Side-chain replacements in a minibinder against yeast coatomer subunit zeta

The target is coatomer subunit zeta from Saccharomyces cerevisiae.

Target sequence: MSSLSLYTVQAVLILDQQGERIYAKYYQPPHRSDEGHQLLFNSVKKQKEFEKQLYRKTHKQDSEILIFEDHLVLYKEYIDITIYLVASLEENEIVLQQGFSAIRGALDLILNSGMDKKNIQENYDMVLLAIDETIDNGVILETDSNTIASRVSKPPTNEPQMALDLDKGFLGAWGFAKSKFQERLQQGL

Starting binder sequence: SRYARQLREFSRAVMAGDLDVIEALIRDDDFVRRFVRANRRAGSPDNLRVVRDLLELRRGALN

Structure prediction before any mutation:
Amino acid sequence: MSSLSLYTVQAVLILDQQGERIYAKYYQPPHRSDEGHQLLFNSVKKQKEFEKQLYRKTHKQDSEILIFEDHLVLYKEYIDITIYLVASLEENEIVLQQGFSAIRGALDLILNSGMDKKNIQENYDMVLLAIDETIDNGVILETDSNTIASRVSKPPTNEPQMALDLDKGFLGAWGFAKSKFQERLQQGL
Amino acid sequence: SRYARQLREFSRAVMAGDLDVIEALIRDDDFVRRFVRANRRAGSPDNLRVVRDLLELRRGALN
Repeated sequence: MSSLSLYTVQAVLILDQQGERIYAKYYQPPHRSDEGHQLLFNSVKKQKEFEKQLYRKTHKQDSEILIFEDHLVLYKEYIDITIYLVASLEENEIVLQQGFSAIRGALDLILNSGMDKKNIQENYDMVLLAIDETIDNGVILETDSNTIASRVSKPPTNEPQMALDLDKGFLGAWGFAKSKFQERLQQGL
Repeated sequence: SRYARQLREFSRAVMAGDLDVIEALIRDDDFVRRFVRANRRAGSPDNLRVVRDLLELRRGALN
């Protein structure tokens, strides 16, 4: 059944100085009996409420760990962002600390020690890849920050992936589609 | 491969303005991860601009 207690990372979050989402990834619940995790995974409204309350509880606190609404939360506050690892109370805290340190260390390497909102937003593609190299479907895959940063910077050469073909017409169509998608997002459609 | 099929589907959806298909693809973690990697490797400024745009739309859709 269970081989390791690594399946219950529930979310990785990066919030700004107002508690607003810069990055969030909620992972699929591994077990249906975890109703709190299921509710958060299925509802963006609940996620936003959780994130705001979490930010209020963690802003300017000396501790880097808390239990919040039946979740174990590790966090680190920087100048204008806070990074969170949200997990089940039943998980091995030592393993969770290793994964959390790996994410923070990898981002530190990728962002050249500029752990701030501007650098995260300007390098969002690398931030997304680094978190996914560390955690996949709630499972901590890698705990060595240098390995994570290397995988983001120098992906395997023996696994070619097709890039988007930017033939004549695509960029115009993309600009239009993007514009229409953004309108839909603002209207709540 | 699945990614190759999804990439063709993405291109087709963009040309057709099919916002539902576009949204489904940008919400797909595996597609997005592979898309970001492939287009960063391509190195063209236009490919990188599309990646940045796509991730912005994904952030909005996941809000």

All structures and all effects on binding are computed rather than measured.

1. The prediction for D29Y+A38F is probably no real difference from the starting design, which remains the baseline. In binder helix 3, Asp29 gives up a salt bridge to target Lys25, while Tyr29 hydrogen-bonds to target Glu133 and meets Leu141, Glu142 and Arg151. Phe38 adds contact with target Met162. The added surface may only offset the lost charge pairing.

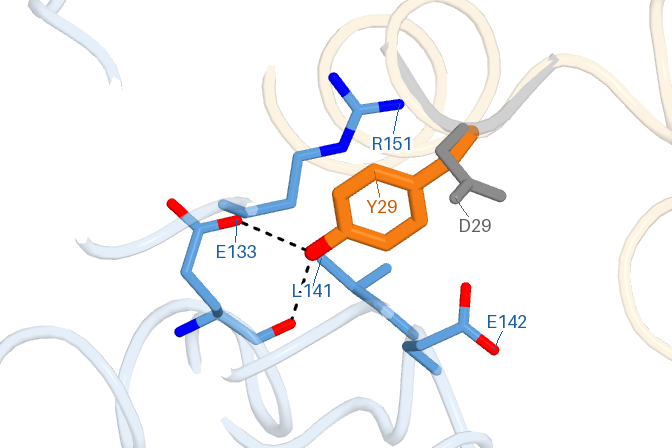
D29Y (old side chain gray, new orange) with target Glu133, Leu141, Glu142 and Arg151 (blue). Here and below, any dashes link polar atoms that lie close in one sampled model; the text follows the consensus of the predictions, so the two can differ.

2. Consider L19M+V36Y, which tends to leave predicted binding alone. In binder helix 2, Met19 reaches target Ala177 but loses the backbone hydrogen bond to Arg184. In helix 3, Tyr36 keeps valine's contacts with target Asp125 and Leu129 and bonds to the Met126 backbone. The binder shifts without net benefit, and the baseline stands.

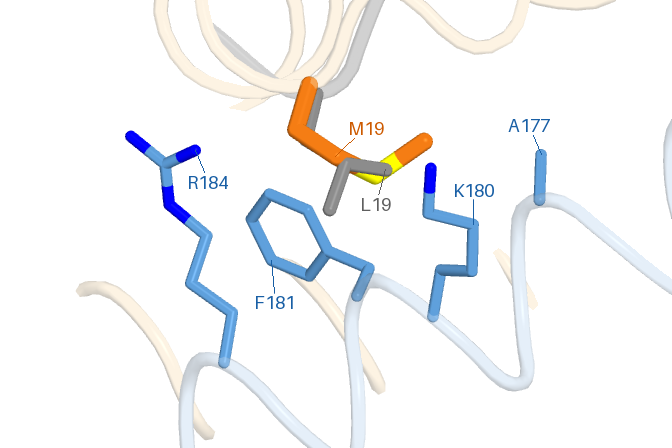
L19M with target Ala177, Lys180, Phe181 and Arg184.

3. D20I+R34Q can be regarded as neutral for modelled binding and is not kept. Ile20 in binder helix 2 cannot form aspartate's salt bridge to target Arg184, while Gln34 in helix 3 turns a contact with target Gln161 into a hydrogen bond. New salt bridges elsewhere in helix 3 may compensate for the loss.

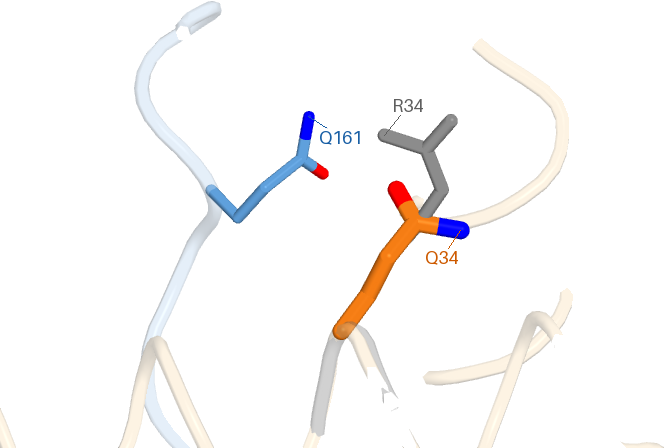
R34Q with target Gln161.

4. For S11A+N47H, the calculations suggest no real change in affinity, so the baseline holds. Position 11 in binder helix 1 only grazes the target as serine or alanine. In helix 4, His47 reproduces asparagine's hydrogen bond to the target Leu164 backbone and its contact with Leu166, suggesting that either polar side chain serves.

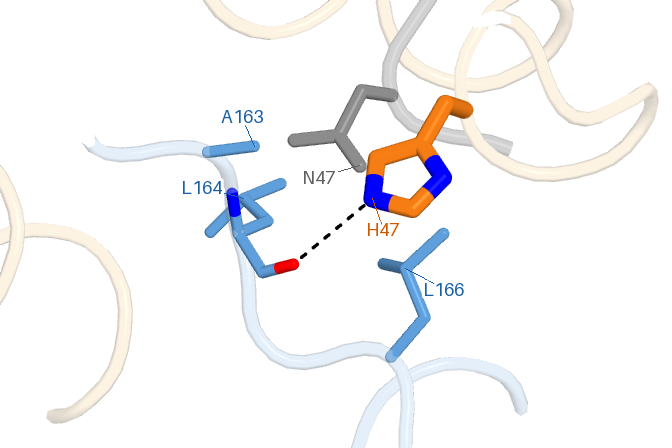
N47H with target Ala163, Leu164 and Leu166.

5. Consider Y3L+L19W, which leaves predicted binding about level and is set aside. Leu3 in binder helix 1 still meets target Met162 but lacks tyrosine's hydrogen bond to its backbone. Trp19 gains target Ala177 while losing Phe181 and the hydrogen bond to Arg184. The larger ring appears to redistribute contacts without improving the fit.

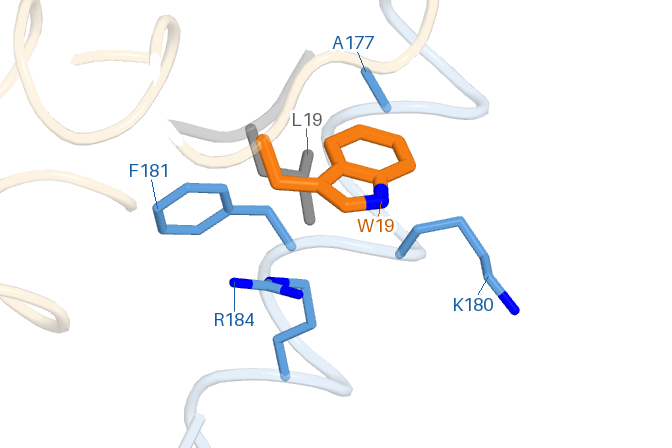
L19W with target Ala177, Lys180, Phe181 and Arg184.

6. L55D+R59P amounts to a large downgrade in predicted binding and is rejected. In the baseline, Leu55 and Arg59 of binder helix 4 rest against target Asp125 and Tyr124, respectively. The variant cannot be placed reliably on the target. An aspartate could repel target Asp125 and a proline could break the helix, but their effects are not separated.

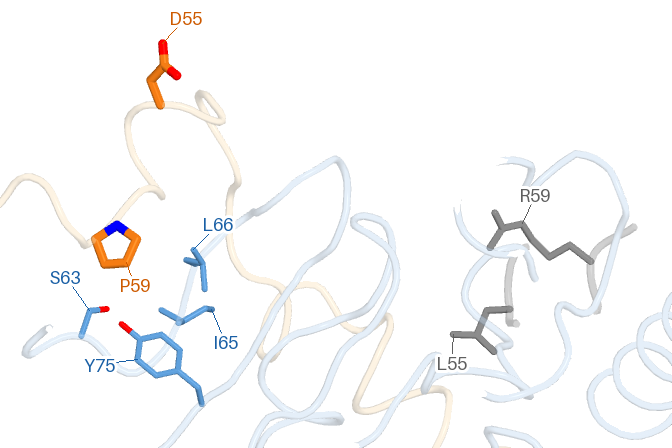
L55D+R59P with target Ser63, Ile65, Leu66 and Tyr75.

7. The prediction for Y3F+A38E is a probable gain in affinity, and this variant becomes the baseline. Binder Phe3 stays against target Met162 but loses the hydrogen bond to its backbone. Binder Glu38 now bonds to that backbone, whereas alanine simply touched target Gln161, and binder Arg41 engages target Glu159 and Gln161. A better hold on this loop may explain the gain, though neither replacement is tested alone.

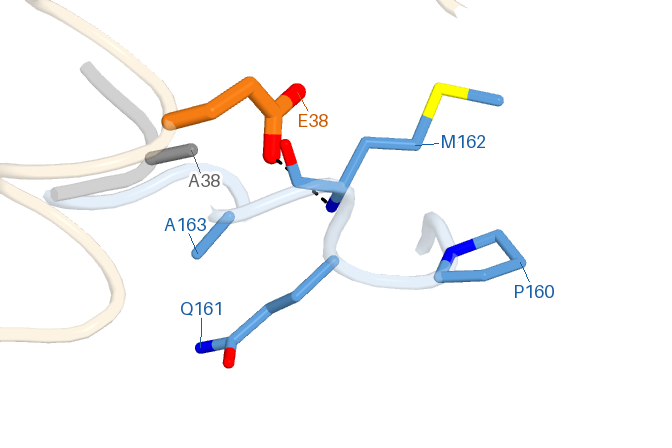
A38E with target Pro160, Gln161, Met162 and Ala163.

8. Consider V14K+D46F, which sharply worsens modelled binding and is discarded. Val14 in binder helix 1 sits among target Phe170, Ala173 and Trp174. Lys14 brings a charge into this nonpolar patch and pairs with target Asp125, while Phe46 in helix 4 adds target Gln121 to its Leu171 contact. The binder shifts, and helix 1 loses contacts with target Met162 and Leu164. Poor accommodation of the lysine is a plausible cause, although Phe46 may contribute.

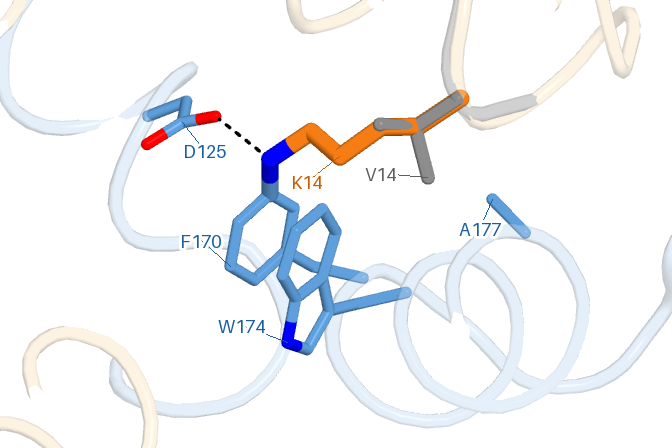
V14K with target Asp125, Phe170, Trp174 and Ala177.

9. A4E+N63W can be regarded as an upgrade to predicted binding and is carried forward. At the binder's C terminus, Asn63 engaged only target Lys48. Trp63 bonds to that lysine through its backbone and spreads over target Arg21, Ile22, Tyr23 and Ala24. Position 4 in helix 1 touches target Met162 either way, so surface buried by the broad indole ring is the likelier, though unisolated, explanation.

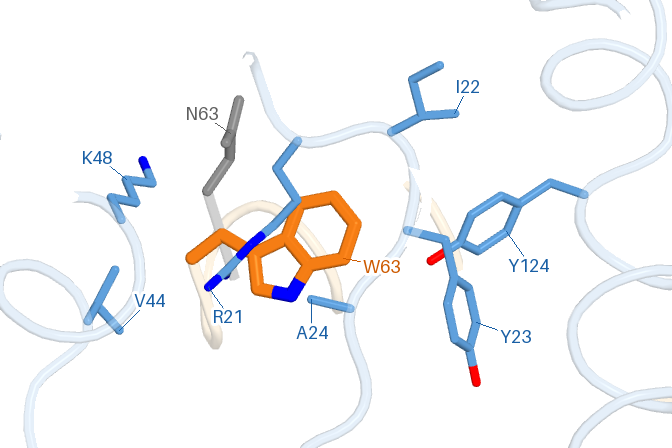
N63W with target Arg21 to Ala24, Val44, Lys48 and Tyr124.

10. For E9A+N47S, computed affinity is probably unchanged, and the baseline stays. Position 9 in binder helix 1 has no persistent target contact in either form. The shorter Ser47 loses asparagine's hydrogen bond to the target Leu164 backbone and only brushes Leu166, so that bond appears dispensable here.

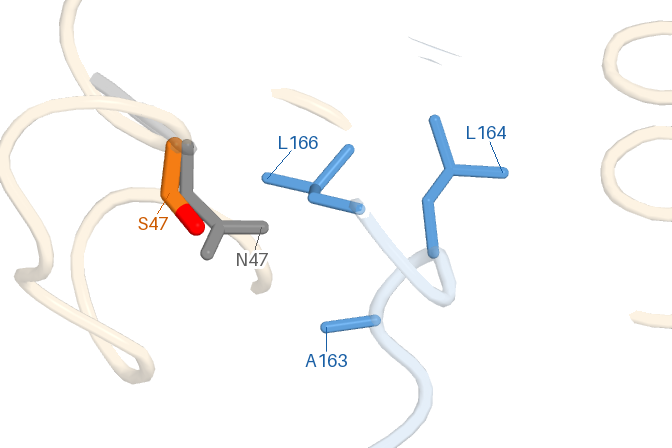
N47S with target Ala163, Leu164 and Leu166.

11. Consider M15A+N47S+D53E, which tends to preserve predicted binding and is not adopted. Ala15 in binder helix 1 gives up nearly all of methionine's contact with target Gly169, Phe170 and Ala173, and Ser47 again loses its hold on the target loop. In helix 4, Glu53 retains aspartate's hydrogen bond to target Trp174 and salt bridge to Lys178. The contacts do not clearly show why the losses are tolerated.

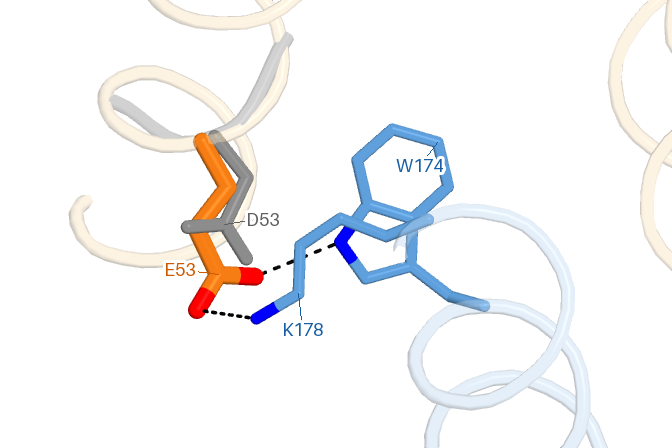
D53E with target Trp174 and Lys178.

12. E9A+N39Q+D53E amounts to a neutral change in modelled binding, leaving the baseline in place. Gln39 in binder helix 3 preserves asparagine's hydrogen bond to the target Leu164 backbone and also lies against that residue. Binder Glu53 keeps the same partners, and Ala9 stays out of the interface. Both lengthened side chains retain their functional groups, which may explain the tolerance.

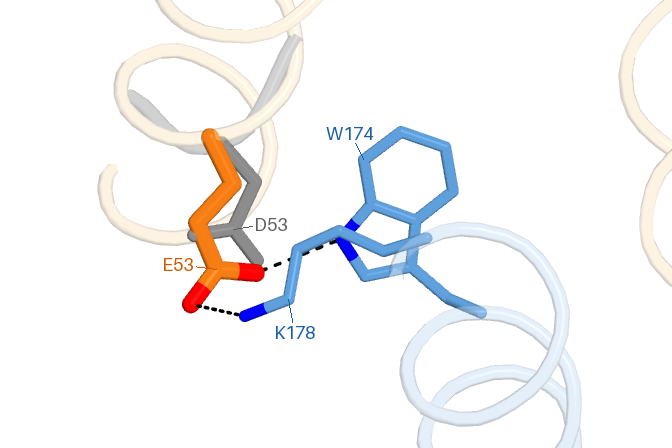
D53E beside target Trp174 and Lys178.

13. The prediction for M15A+N47S is a probable loss in affinity, and the variant is dropped. Binder Ala15 largely vacates the target surface around Phe170, and both Ser47 and the unchanged Asn39 lose hydrogen bonds to the target Leu164 backbone. Since variant 10 tolerates Ser47, lost methionine packing is the likelier cost. Variant 11 differs only by D53E, suggesting that Glu53 offsets the penalty.

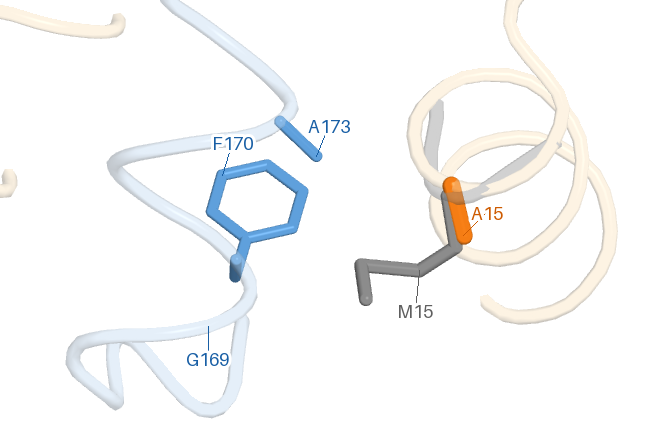
M15A with target Gly169, Phe170 and Ala173.

14. Consider A24E+N39Q+D53E, which slightly improves predicted binding and becomes the baseline. Binder Gln39 and Glu53 engage target Leu164, Trp174 and Lys178 as in variant 12, while position 24 in helix 2 makes no lasting target contact before or after. The two variants differ only at binder positions 9 and 24, so direct contacts do not explain the small advantage.

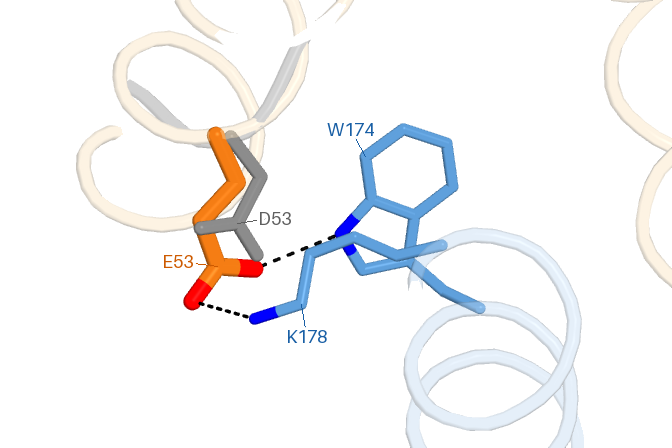
D53E alongside target Trp174 and Lys178.

15. S1Y+R33Y+A61W represents a large downgrade in computed binding and is rejected. Binder Tyr1 has no stable partner. In helix 3, Tyr33 trades arginine's salt bridge with target Asp132 for a hydrogen bond to Tyr23. In helix 4, Trp61 extends beyond target Phe181 to Arg184, Leu185 and Leu189, while binder Leu19 loses its Phe181 contact and Arg184 hydrogen bond. The new bulk may displace existing interactions, but no single replacement can be blamed.

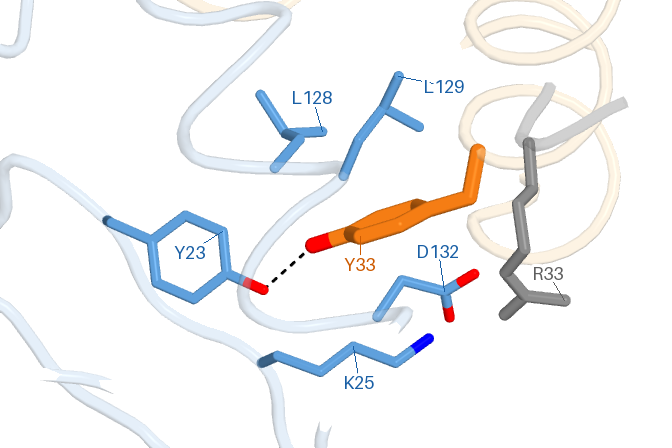
R33Y with target Tyr23, Lys25, Leu128, Leu129 and Asp132.

16. For E4A+W63N, the calculations point to a large loss in affinity, so the baseline is retained. This pair reverses the replacements of variant 9. Binder Ala4 still touches target Met162, but Asn63, despite contacting target Arg21 and Lys48, no longer covers Ile22, Tyr23, Ala24 or Tyr124. This supports a role for the tryptophan ring, although the two positions again change together.

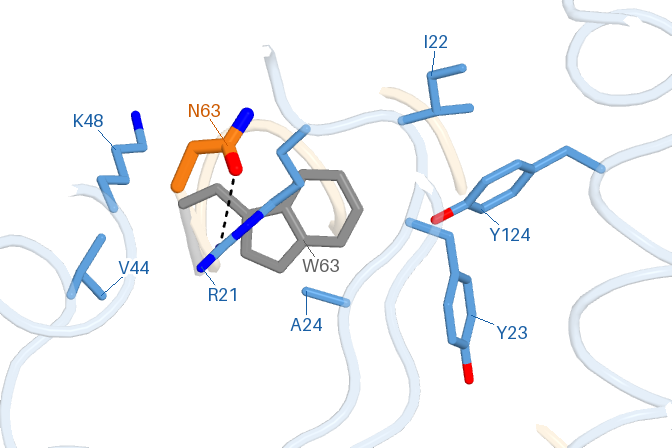
W63N with target Arg21 to Ala24, Val44, Lys48 and Tyr124.

17. Consider A42H+V50M, which has little effect on predicted binding and is not kept. His42 in binder helix 3 makes fuller contact with target Ala163. In helix 4, Met50 reaches past valine's partner, target Trp174, to Leu164, Leu166 and Phe170. Binder Gln39 meanwhile loses its packing against target Leu164, so the longer side chain may compete for space already well used.

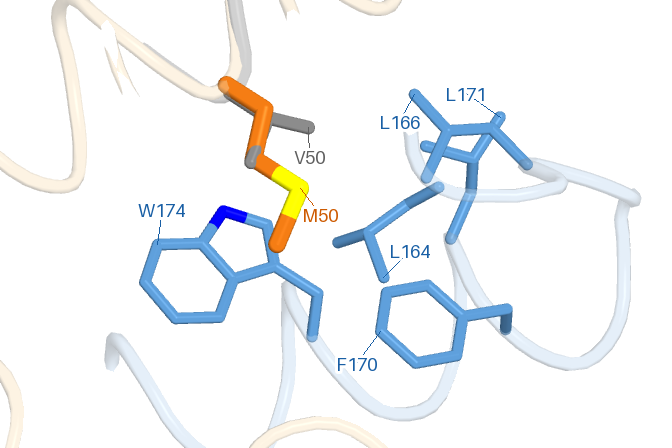
V50M with target Leu164, Leu166, Phe170, Leu171 and Trp174.

18. S1M+R41W can be regarded as neutral for modelled binding, and the baseline stands. Binder Met1 finds no consistent partner. In helix 3, Trp41 leaves arginine's partners, target Glu159 and Gln161, for Ser153 through Pro156, bonding to the Lys154 backbone. Binder Glu38 loses its hydrogen bond to target Met162, so gains and losses appear to cancel.

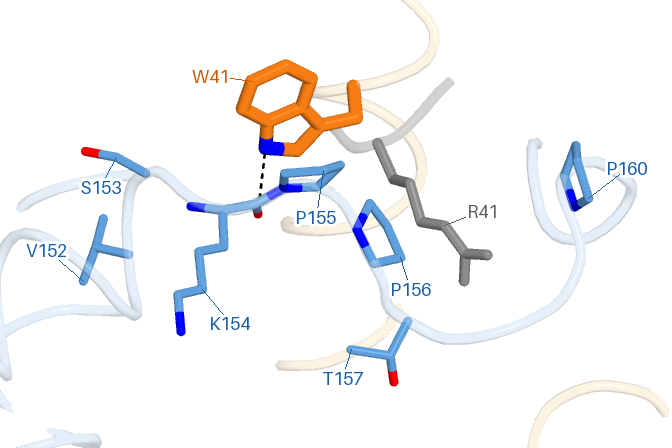
R41W with target Val152 to Thr157 and Pro160.

The best design overall is variant 14, which carries Y3F+A4E+A24E+A38E+N39Q+D53E+N63W relative to the start. It is predicted to bind far better than the starting design, with a confidently modelled interface.

Final binder sequence: SRFERQLREFSRAVMAGDLDVIEELIRDDDFVRRFVREQRRAGSPDNLRVVRELLELRRGALW

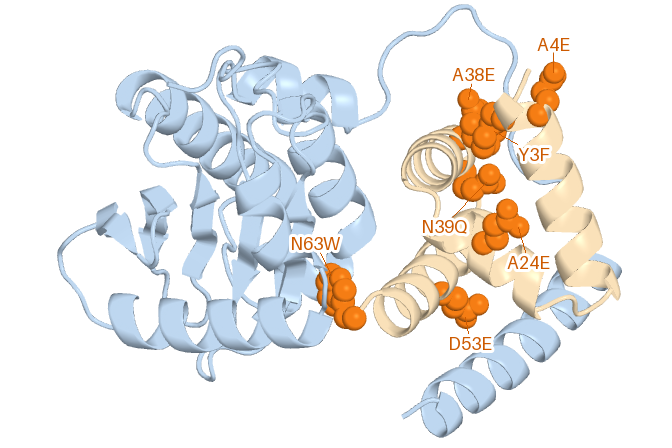
The final complex, with the target pale blue, the binder pale orange and side chains that differ from the start as orange spheres.

Against this target, the predictions favor a nonpolar binder face. Binder Phe3, Leu7, Phe10 and Phe35 cover target Met162 and Leu164. Binder Val14, Met15, Val50, Leu54 and Leu57 surround target Phe170 and Trp174, and binder Leu19, Ile22, Ile26 and Ala61 meet target Phe181. The best-supported addition is a large aromatic residue at binder position 63, lying across target Arg21 to Ala24, though it is only tested together with Glu4.

Around this face, the favored design uses Glu38, Gln39 and Arg41 to hydrogen-bond to the target's loop backbone. Acidic binder residues pair with target Arg184 (positions 20 and 23), Lys25 (29) and Lys178 (53), while binder Arg33, Arg37 and Arg40 pair with target Asp132, Glu133 and Asp125. Several of these polar contacts can be traded at little predicted cost.

The predictions disfavor lysine at binder position 14 with phenylalanine at 46, aspartate at 55 with proline at 59, and combined aromatic replacements at 1, 33 and 61. Shortening both Met15 and Asn47 is also unfavorable without Glu53. Extra bulk generally brings no predicted benefit when it merely exchanges existing contacts for new ones.